A phenylalanine with its ring exposed on a β-strand marks this site on Stage V sporulation protein S from Bacillus subtilis. The binder is a helical miniprotein of 78 residues. Every structure and every verdict on binding here comes from prediction, and none has been measured.

Target sequence: MEILKVSAKSSPNSVAGALAGVLRERGAAEIQAIGAGALNQAVKAVAIARGFVAPSGVDLICIPAFTDIQIDGEERTAIKLIVEPR

Starting binder sequence: SISPKEMEQKLHAAFQEKLAVIKKGEAEKSDFPIWLWELIFIGMEVDPSDEFDRIFMKYLRMLKDEFDESFAEKAANQ

The predicted pose of the binder on its target:
């Protein structure tokens, strides 16, 4: 599964484009975000990606969970959004 | 948008509500993703900052810890 890391400074539209590409290629994607700002951009990106894939008849679901990620050699707790077709 | 203090108050109230369900033994594994979304949506009402993000993640982690502890306790009692 391809992992997309999102920050509070990420462009939702750019992330959505990447997300749509990963979904097309891999069938599912994971978005990793730390904090509410990053999650805000990630949720917006999923909403935008739904529009990108809707013409293909794809309907997306999004499931949040905890995950641990590495930032500069330090493990930190993050939220992951698992995005896949229904 | 709401202030970080108002967001913290909403997170605390939501956490206490879920904690009460956990303490009554009424939480189900399927509740956690739904409860996580609820807290996430509360956090999305605030303009981001480092202090806000720390408070936000604290409440999410507290909920996860309480939830996990509840199910670990149930397993030990069986």
């Amino acid at each position: 599964m391809e992992i997309l890391k999102v920050s509070a400074k990420s462009s939702p539209n750019s992330v959505a484009g990447a997300l749509a590409g990963v979904l097309r290629e891999r069938g599912a994607a994971e978005i990793q975000a730390i904090g509410a700002g990053a999650l805000n951009q990630a949720v917006k990106a999923v909403a935008i990606a739904r529009g990108f894939v809707a013409p293909s008849g794809v309907d997306l679901i999004c499931i949040p969970a905890f995950t641990d990620i590495q930032i500069d050699g330090e493990e930190r707790t993050a939220i992951k959004l698992i995005v896949e077709p229904r | 948008s709401i202030s970080p203090k108002e967001m913290e108050q909403k997170l605390h109230a939501a956490f206490q509500e879920k904690l009460a369900v956990i303490k009554k033994g009424e939480a189900e594994k399927s509740d956690f993703p739904i409860w996580l979304w609820e807290l996430i949506f509360i956090g999305m009402e605030v303009d981001p900052s480092d202090e806000f993000d720390r408070i936000f993640m604290k409440y999410l982690r507290m909920l996860k810890d309480e939830f996990d502890e509840s199910f670990a306790e149930k397993a030990a009692n069986q």

That ring is target Phe66, and the starting binder surrounds it with Phe32 and Leu36 from helix 2 and Leu60 and Lys64 from helix 3. Further along helix 2, Trp37 lies against target Val43, Cys62 and Pro64, while Ile40 and Met44 meet a target helix. Binder Asp53 hydrogen-bonds to the backbone at the start of that helix, at Ala36 and Gly37. Each variant is made from, and compared with, the best design so far, called the reference.

R61K/F67L ranks far better than the starting design. Both mutations are in helix 3. Phe67 has no steady contact with the target, whereas Leu67 reaches target Phe66. Arg61 rests against target Thr77, which Lys61 only grazes. In helix 2, binder Pro33 gains contact with target Ile63 and Pro64, and Ile40 also reaches Pro64. Fuller hydrophobic cover of Phe66 is a plausible cause, but neither mutation is tested alone. The pair is carried forward in the new reference.

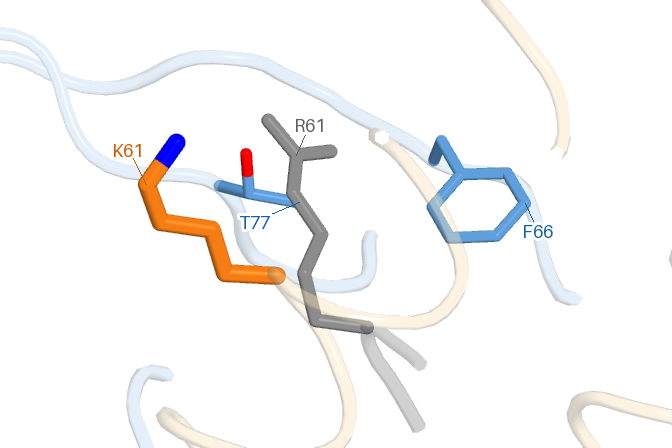
R61K beside target Phe66 and Thr77, with the old side chain in gray, the new one in orange and target residues in blue. The close-ups each come from a single predicted structure, whose polar contacts are dashed; only those that persist from model to model count as bonds in the text.

L60Y/K64W is far less likely to bind, by the model, and is dropped. In the reference, binder Leu60 fits among target Phe66, Thr77, Ala78 and Ile79, and Lys64, a turn further along helix 3, lies against Phe66 and Thr77. The variant cannot be placed on the target with confidence. The bulky rings probably crowd a close-fitting surface, though either mutation could be responsible.

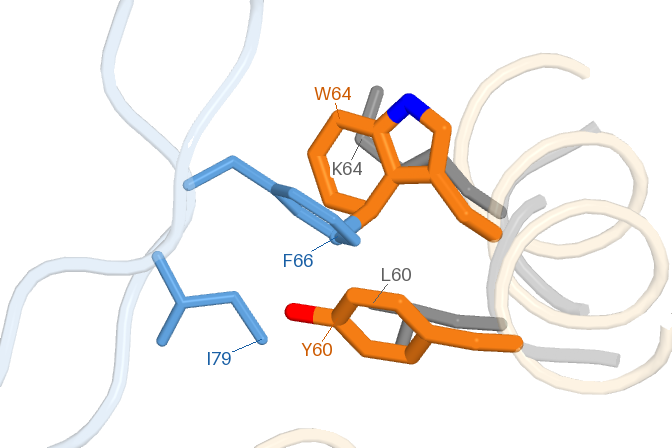
L60Y/K64W near target Phe66 and Ile79, with the old binder laid onto the new pose.

With M57E, the design ranks slightly better. Met57, in helix 3, touches target Gly35 and Ala78. The glutamate instead lies along target Arg76 and forms a salt bridge with it, while another salt bridge appears between binder Lys64 and target Asp68. Pairing charges here seems worth a little more than the methionine's nonpolar contacts, and Glu57 joins the reference.

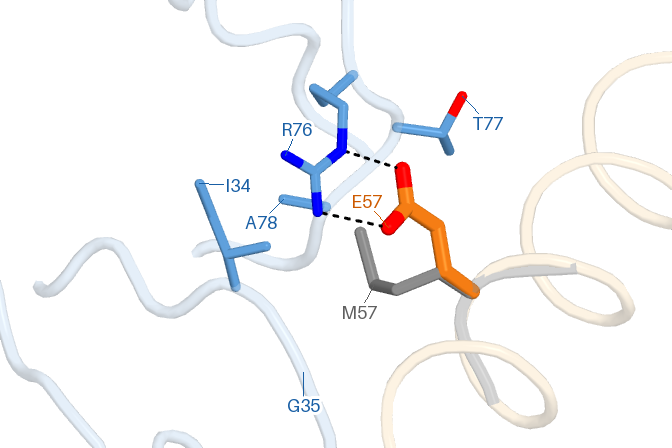
M57E with target Ile34, Gly35, Arg76, Thr77 and Ala78.

S3T leaves the ranking about the same and is not kept. Neither serine nor threonine engages the target from this loop near the binder's N-terminus. Elsewhere, binder Pro48 picks up target Ala8, while Met44 leaves target Val43, Asp53 loses its hydrogen bond to target Gly37, and the Lys64 salt bridge opens. These shifts have no evident net effect.

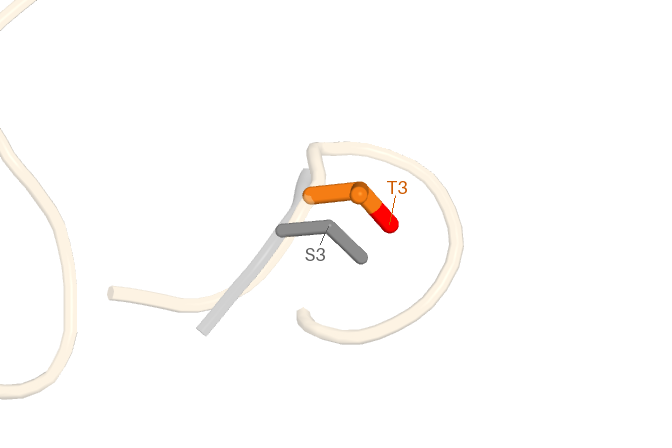
S3T, with no target residue close enough to be drawn.

W37F makes the design far less likely to bind, by the model. The reference tryptophan extends from helix 2 to target Cys62 and Pro64, but with phenylalanine no reliable arrangement of the complex emerges. Aromatic character alone is apparently insufficient: phenylalanine has a shorter reach and no polar group, and either difference could matter. Trp37 stays.

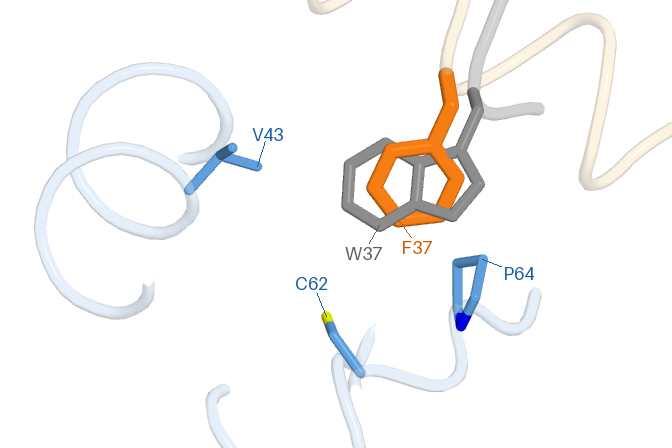
W37F with target Val43, Cys62 and Pro64.

The E38D variant ranks level with the reference, which is retained. The mutation keeps the negative charge and shortens a helix 2 side chain that makes no lasting target contact in either form. The salt bridge from binder Lys64 to target Asp68 again disappears without penalty, suggesting that it contributes little.

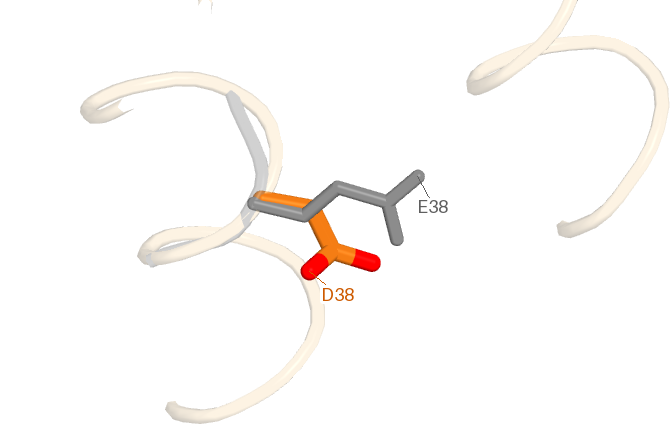
E38D, with no target residue near enough to show.

A20E/F41L is about as likely to bind as the reference, by the model. It adds a charge to helix 1 and replaces a ring in helix 2 with a smaller aliphatic group. Neither position has a steady partner on the target before or after, which fits the unchanged ranking. Neither mutation is carried forward.

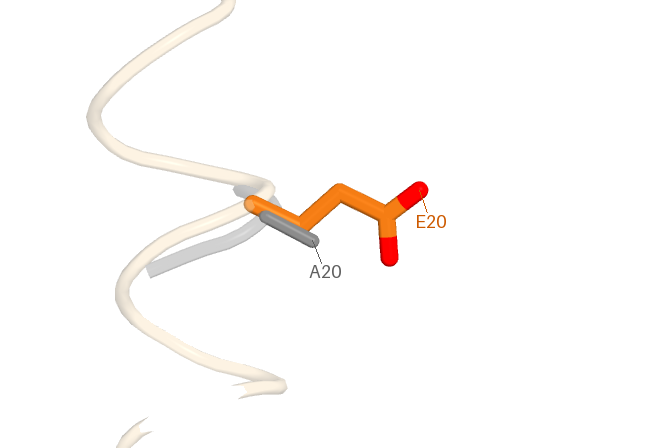
A20E, with no target residue within drawing distance.

G43W ranks far worse. Binder Gly43, in helix 2, only brushes target Ala36, whereas the tryptophan presses against Gly35, Ala36 and Leu39, and binder Pro48 also gains Ala36. Established contacts give way, however: binder Phe32 leaves target Phe66, Pro33 leaves target Pro64, and Asp53 loses its hydrogen bond to target Gly37. The indole may act as a wedge where glycine lets the proteins approach closely, adding local contact at the expense of the overall fit. The reference keeps its glycine.

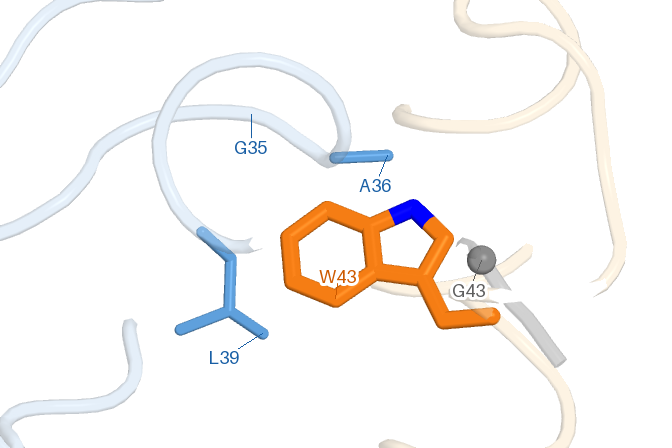
G43W with target Gly35, Ala36 and Leu39.

F52V is more likely to bind, by the model, and becomes the reference. Phe52, in helix 3, has no consistent contact with the target, and the valine makes only glancing contact with target Ala36. Binder Pro48 meanwhile loses target Gly37. These contacts do not explain the gain, although a smaller side chain might help the binder settle around its neighbouring Asp53.

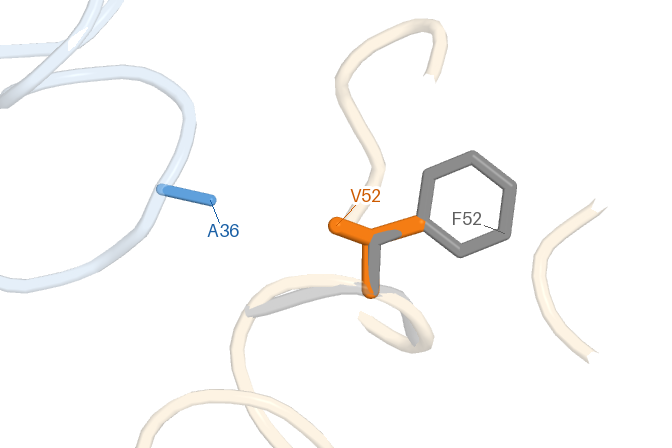
F52V beside target Ala36.

With M44W, the design ranks worse, so the methionine remains. Both side chains reach from helix 2 to target Asn40 and Val43, and the tryptophan adds a hydrogen bond to Asn40. A turn away, though, binder Ile40 loses target Pro64. A flexible methionine may follow the surface of the target helix better than a rigid indole, and the added hydrogen bond does not appear to compensate.

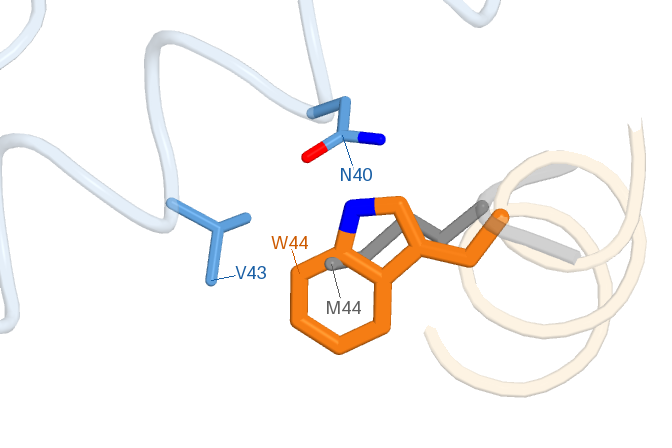
M44W with target Asn40 and Val43.

K29E makes no appreciable difference to the ranking and is set aside. It reverses a charge in helix 2, at a position where neither residue holds a target contact. Binder Phe32 slips away from target Phe66, so this part of the ring's cover may be dispensable.

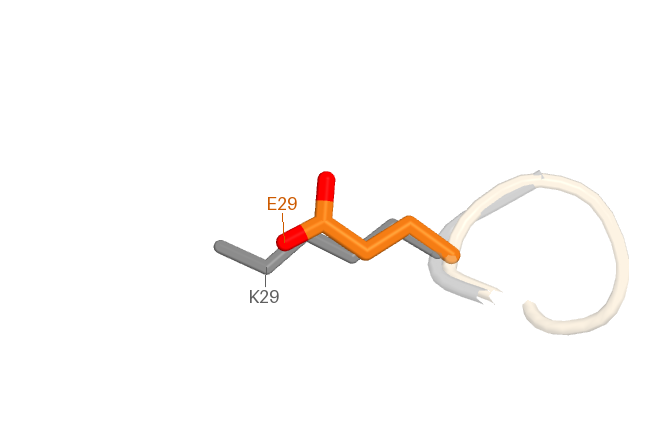
K29E, with no target residue close enough to appear.

W37Y is, by the model, about as likely to bind as the reference. Binder Trp37 contacts target Val43, Cys62 and Pro64. Tyrosine gives up Val43, keeps Pro64 and hydrogen-bonds to the backbone of Cys62. Since it differs from the poorly tolerated phenylalanine only by a hydroxyl, that group's reach and hydrogen bond plausibly make up for the smaller ring. With no gain, Trp37 is retained.

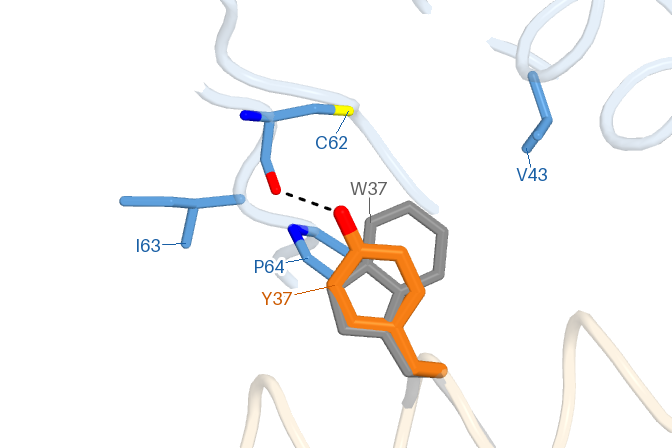
W37Y with target Val43, Cys62, Ile63 and Pro64.

For S70Y, the ranking is essentially unchanged. This position lies toward the end of helix 3, a turn beyond Leu67, and the large tyrosine finds no more of a steady partner on the target than serine does. The reference keeps Ser70.

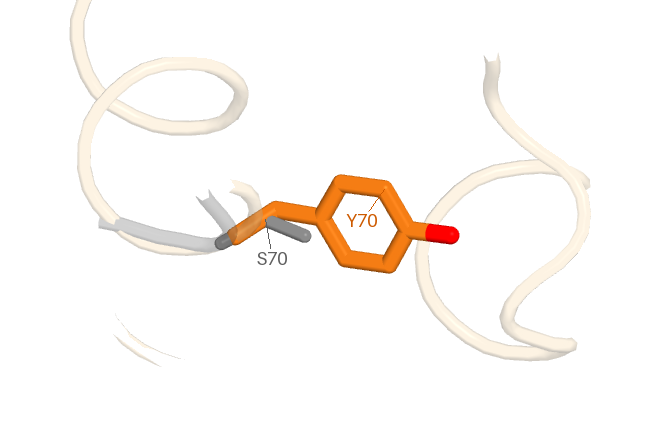
S70Y, with no target residue near enough to be drawn.

L36I ranks about the same as the reference and is not adopted. From helix 2, both isomers contact target Pro64, Ala65, Phe66 and Ile79. With the β-branched isoleucine, binder Phe32 loses target Phe66 and Ile40 loses target Pro64 and Ile79, while Glu57 gains a hydrogen bond to the backbone of target Thr77. The patch seems to accept either aliphatic shape, with some adjustment around it.

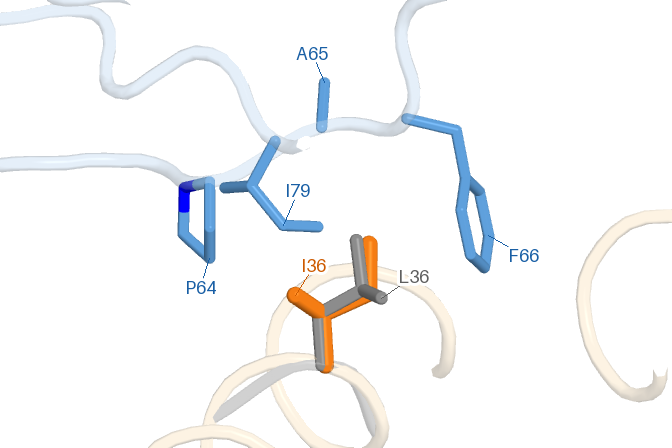
L36I with target Pro64, Ala65, Phe66 and Ile79.

P33M/D53N is less likely to bind, by the model, and the reference stands. In helix 2, Met33 touches target Ile63 and Pro64 just as the proline does. In helix 3, Asn53 keeps the aspartate's contact with target Gly35 and its hydrogen bonds to the backbone of Ala36 and Gly37. The contacts therefore leave the decline unexplained. A carboxylate generally suits the free backbone NH groups at the start of a helix better than a neutral amide does, and proline restrains the binder's backbone, but the two effects cannot be separated here.

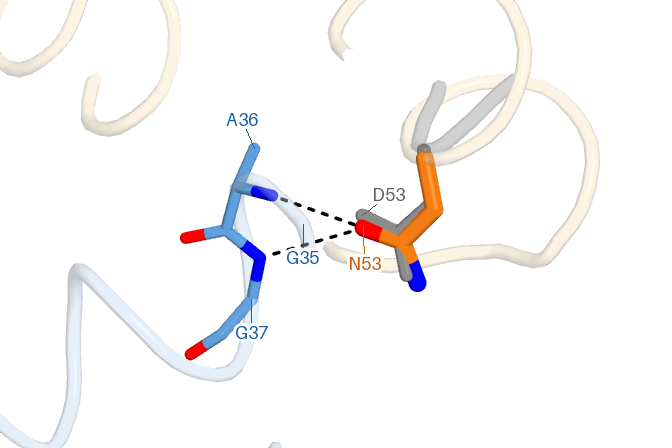
D53N with target Gly35, Ala36 and Gly37.

The best design overall carries F52V/M57E/R61K/F67L. It ranks far better than the start, and its interface is predicted with confidence.

Final binder sequence: SISPKEMEQKLHAAFQEKLAVIKKGEAEKSDFPIWLWELIFIGMEVDPSDEVDRIFEKYLKMLKDELDESFAEKAANQ

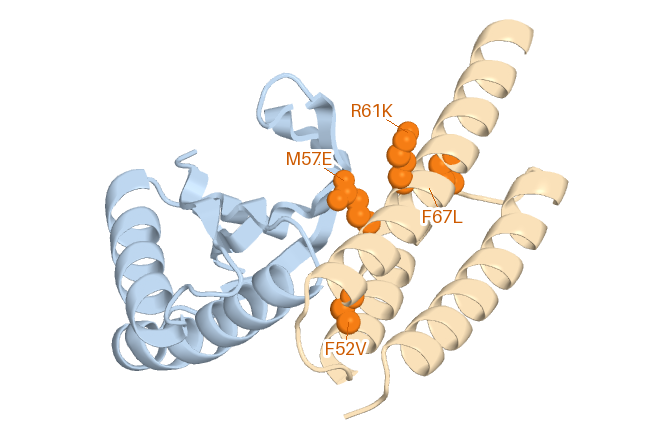
The whole final complex, with the target in pale blue, the binder in pale orange and the side chains that differ from the start as orange spheres.

The predictions favor a binder that covers target Phe66 with largely aliphatic side chains: Leu36, Leu60, Leu63 and Leu67, together with Lys64. Isoleucine also serves at binder position 36, and the contact from Phe32 appears optional. Around target Pro64, the best design uses Pro33, Ile40 and, at position 37, an aromatic residue with reach and a polar group, where tyrosine does about as well as tryptophan. Against the target helix, the preferred arrangement has a tiny Gly43 and a flexible Met44, with valine over phenylalanine at position 52. Binder Phe56 spans that helix and target Ile79, although no variant tests it.

For polar contacts, the predictions favor keeping binder Asp53 at the backbone of target Ala36 and Gly37, on the evidence of a double mutation only, and give a slight edge to Glu57 opposite target Arg76. The mutations tried at binder positions 3, 20, 29, 38, 41 and 70, which make no steady target contact, offer no computed gain. The changes to avoid, by the model, are phenylalanine at 37, tryptophan at 43 or 44, large aromatics at 60 and 64 together, and the P33M/D53N pair.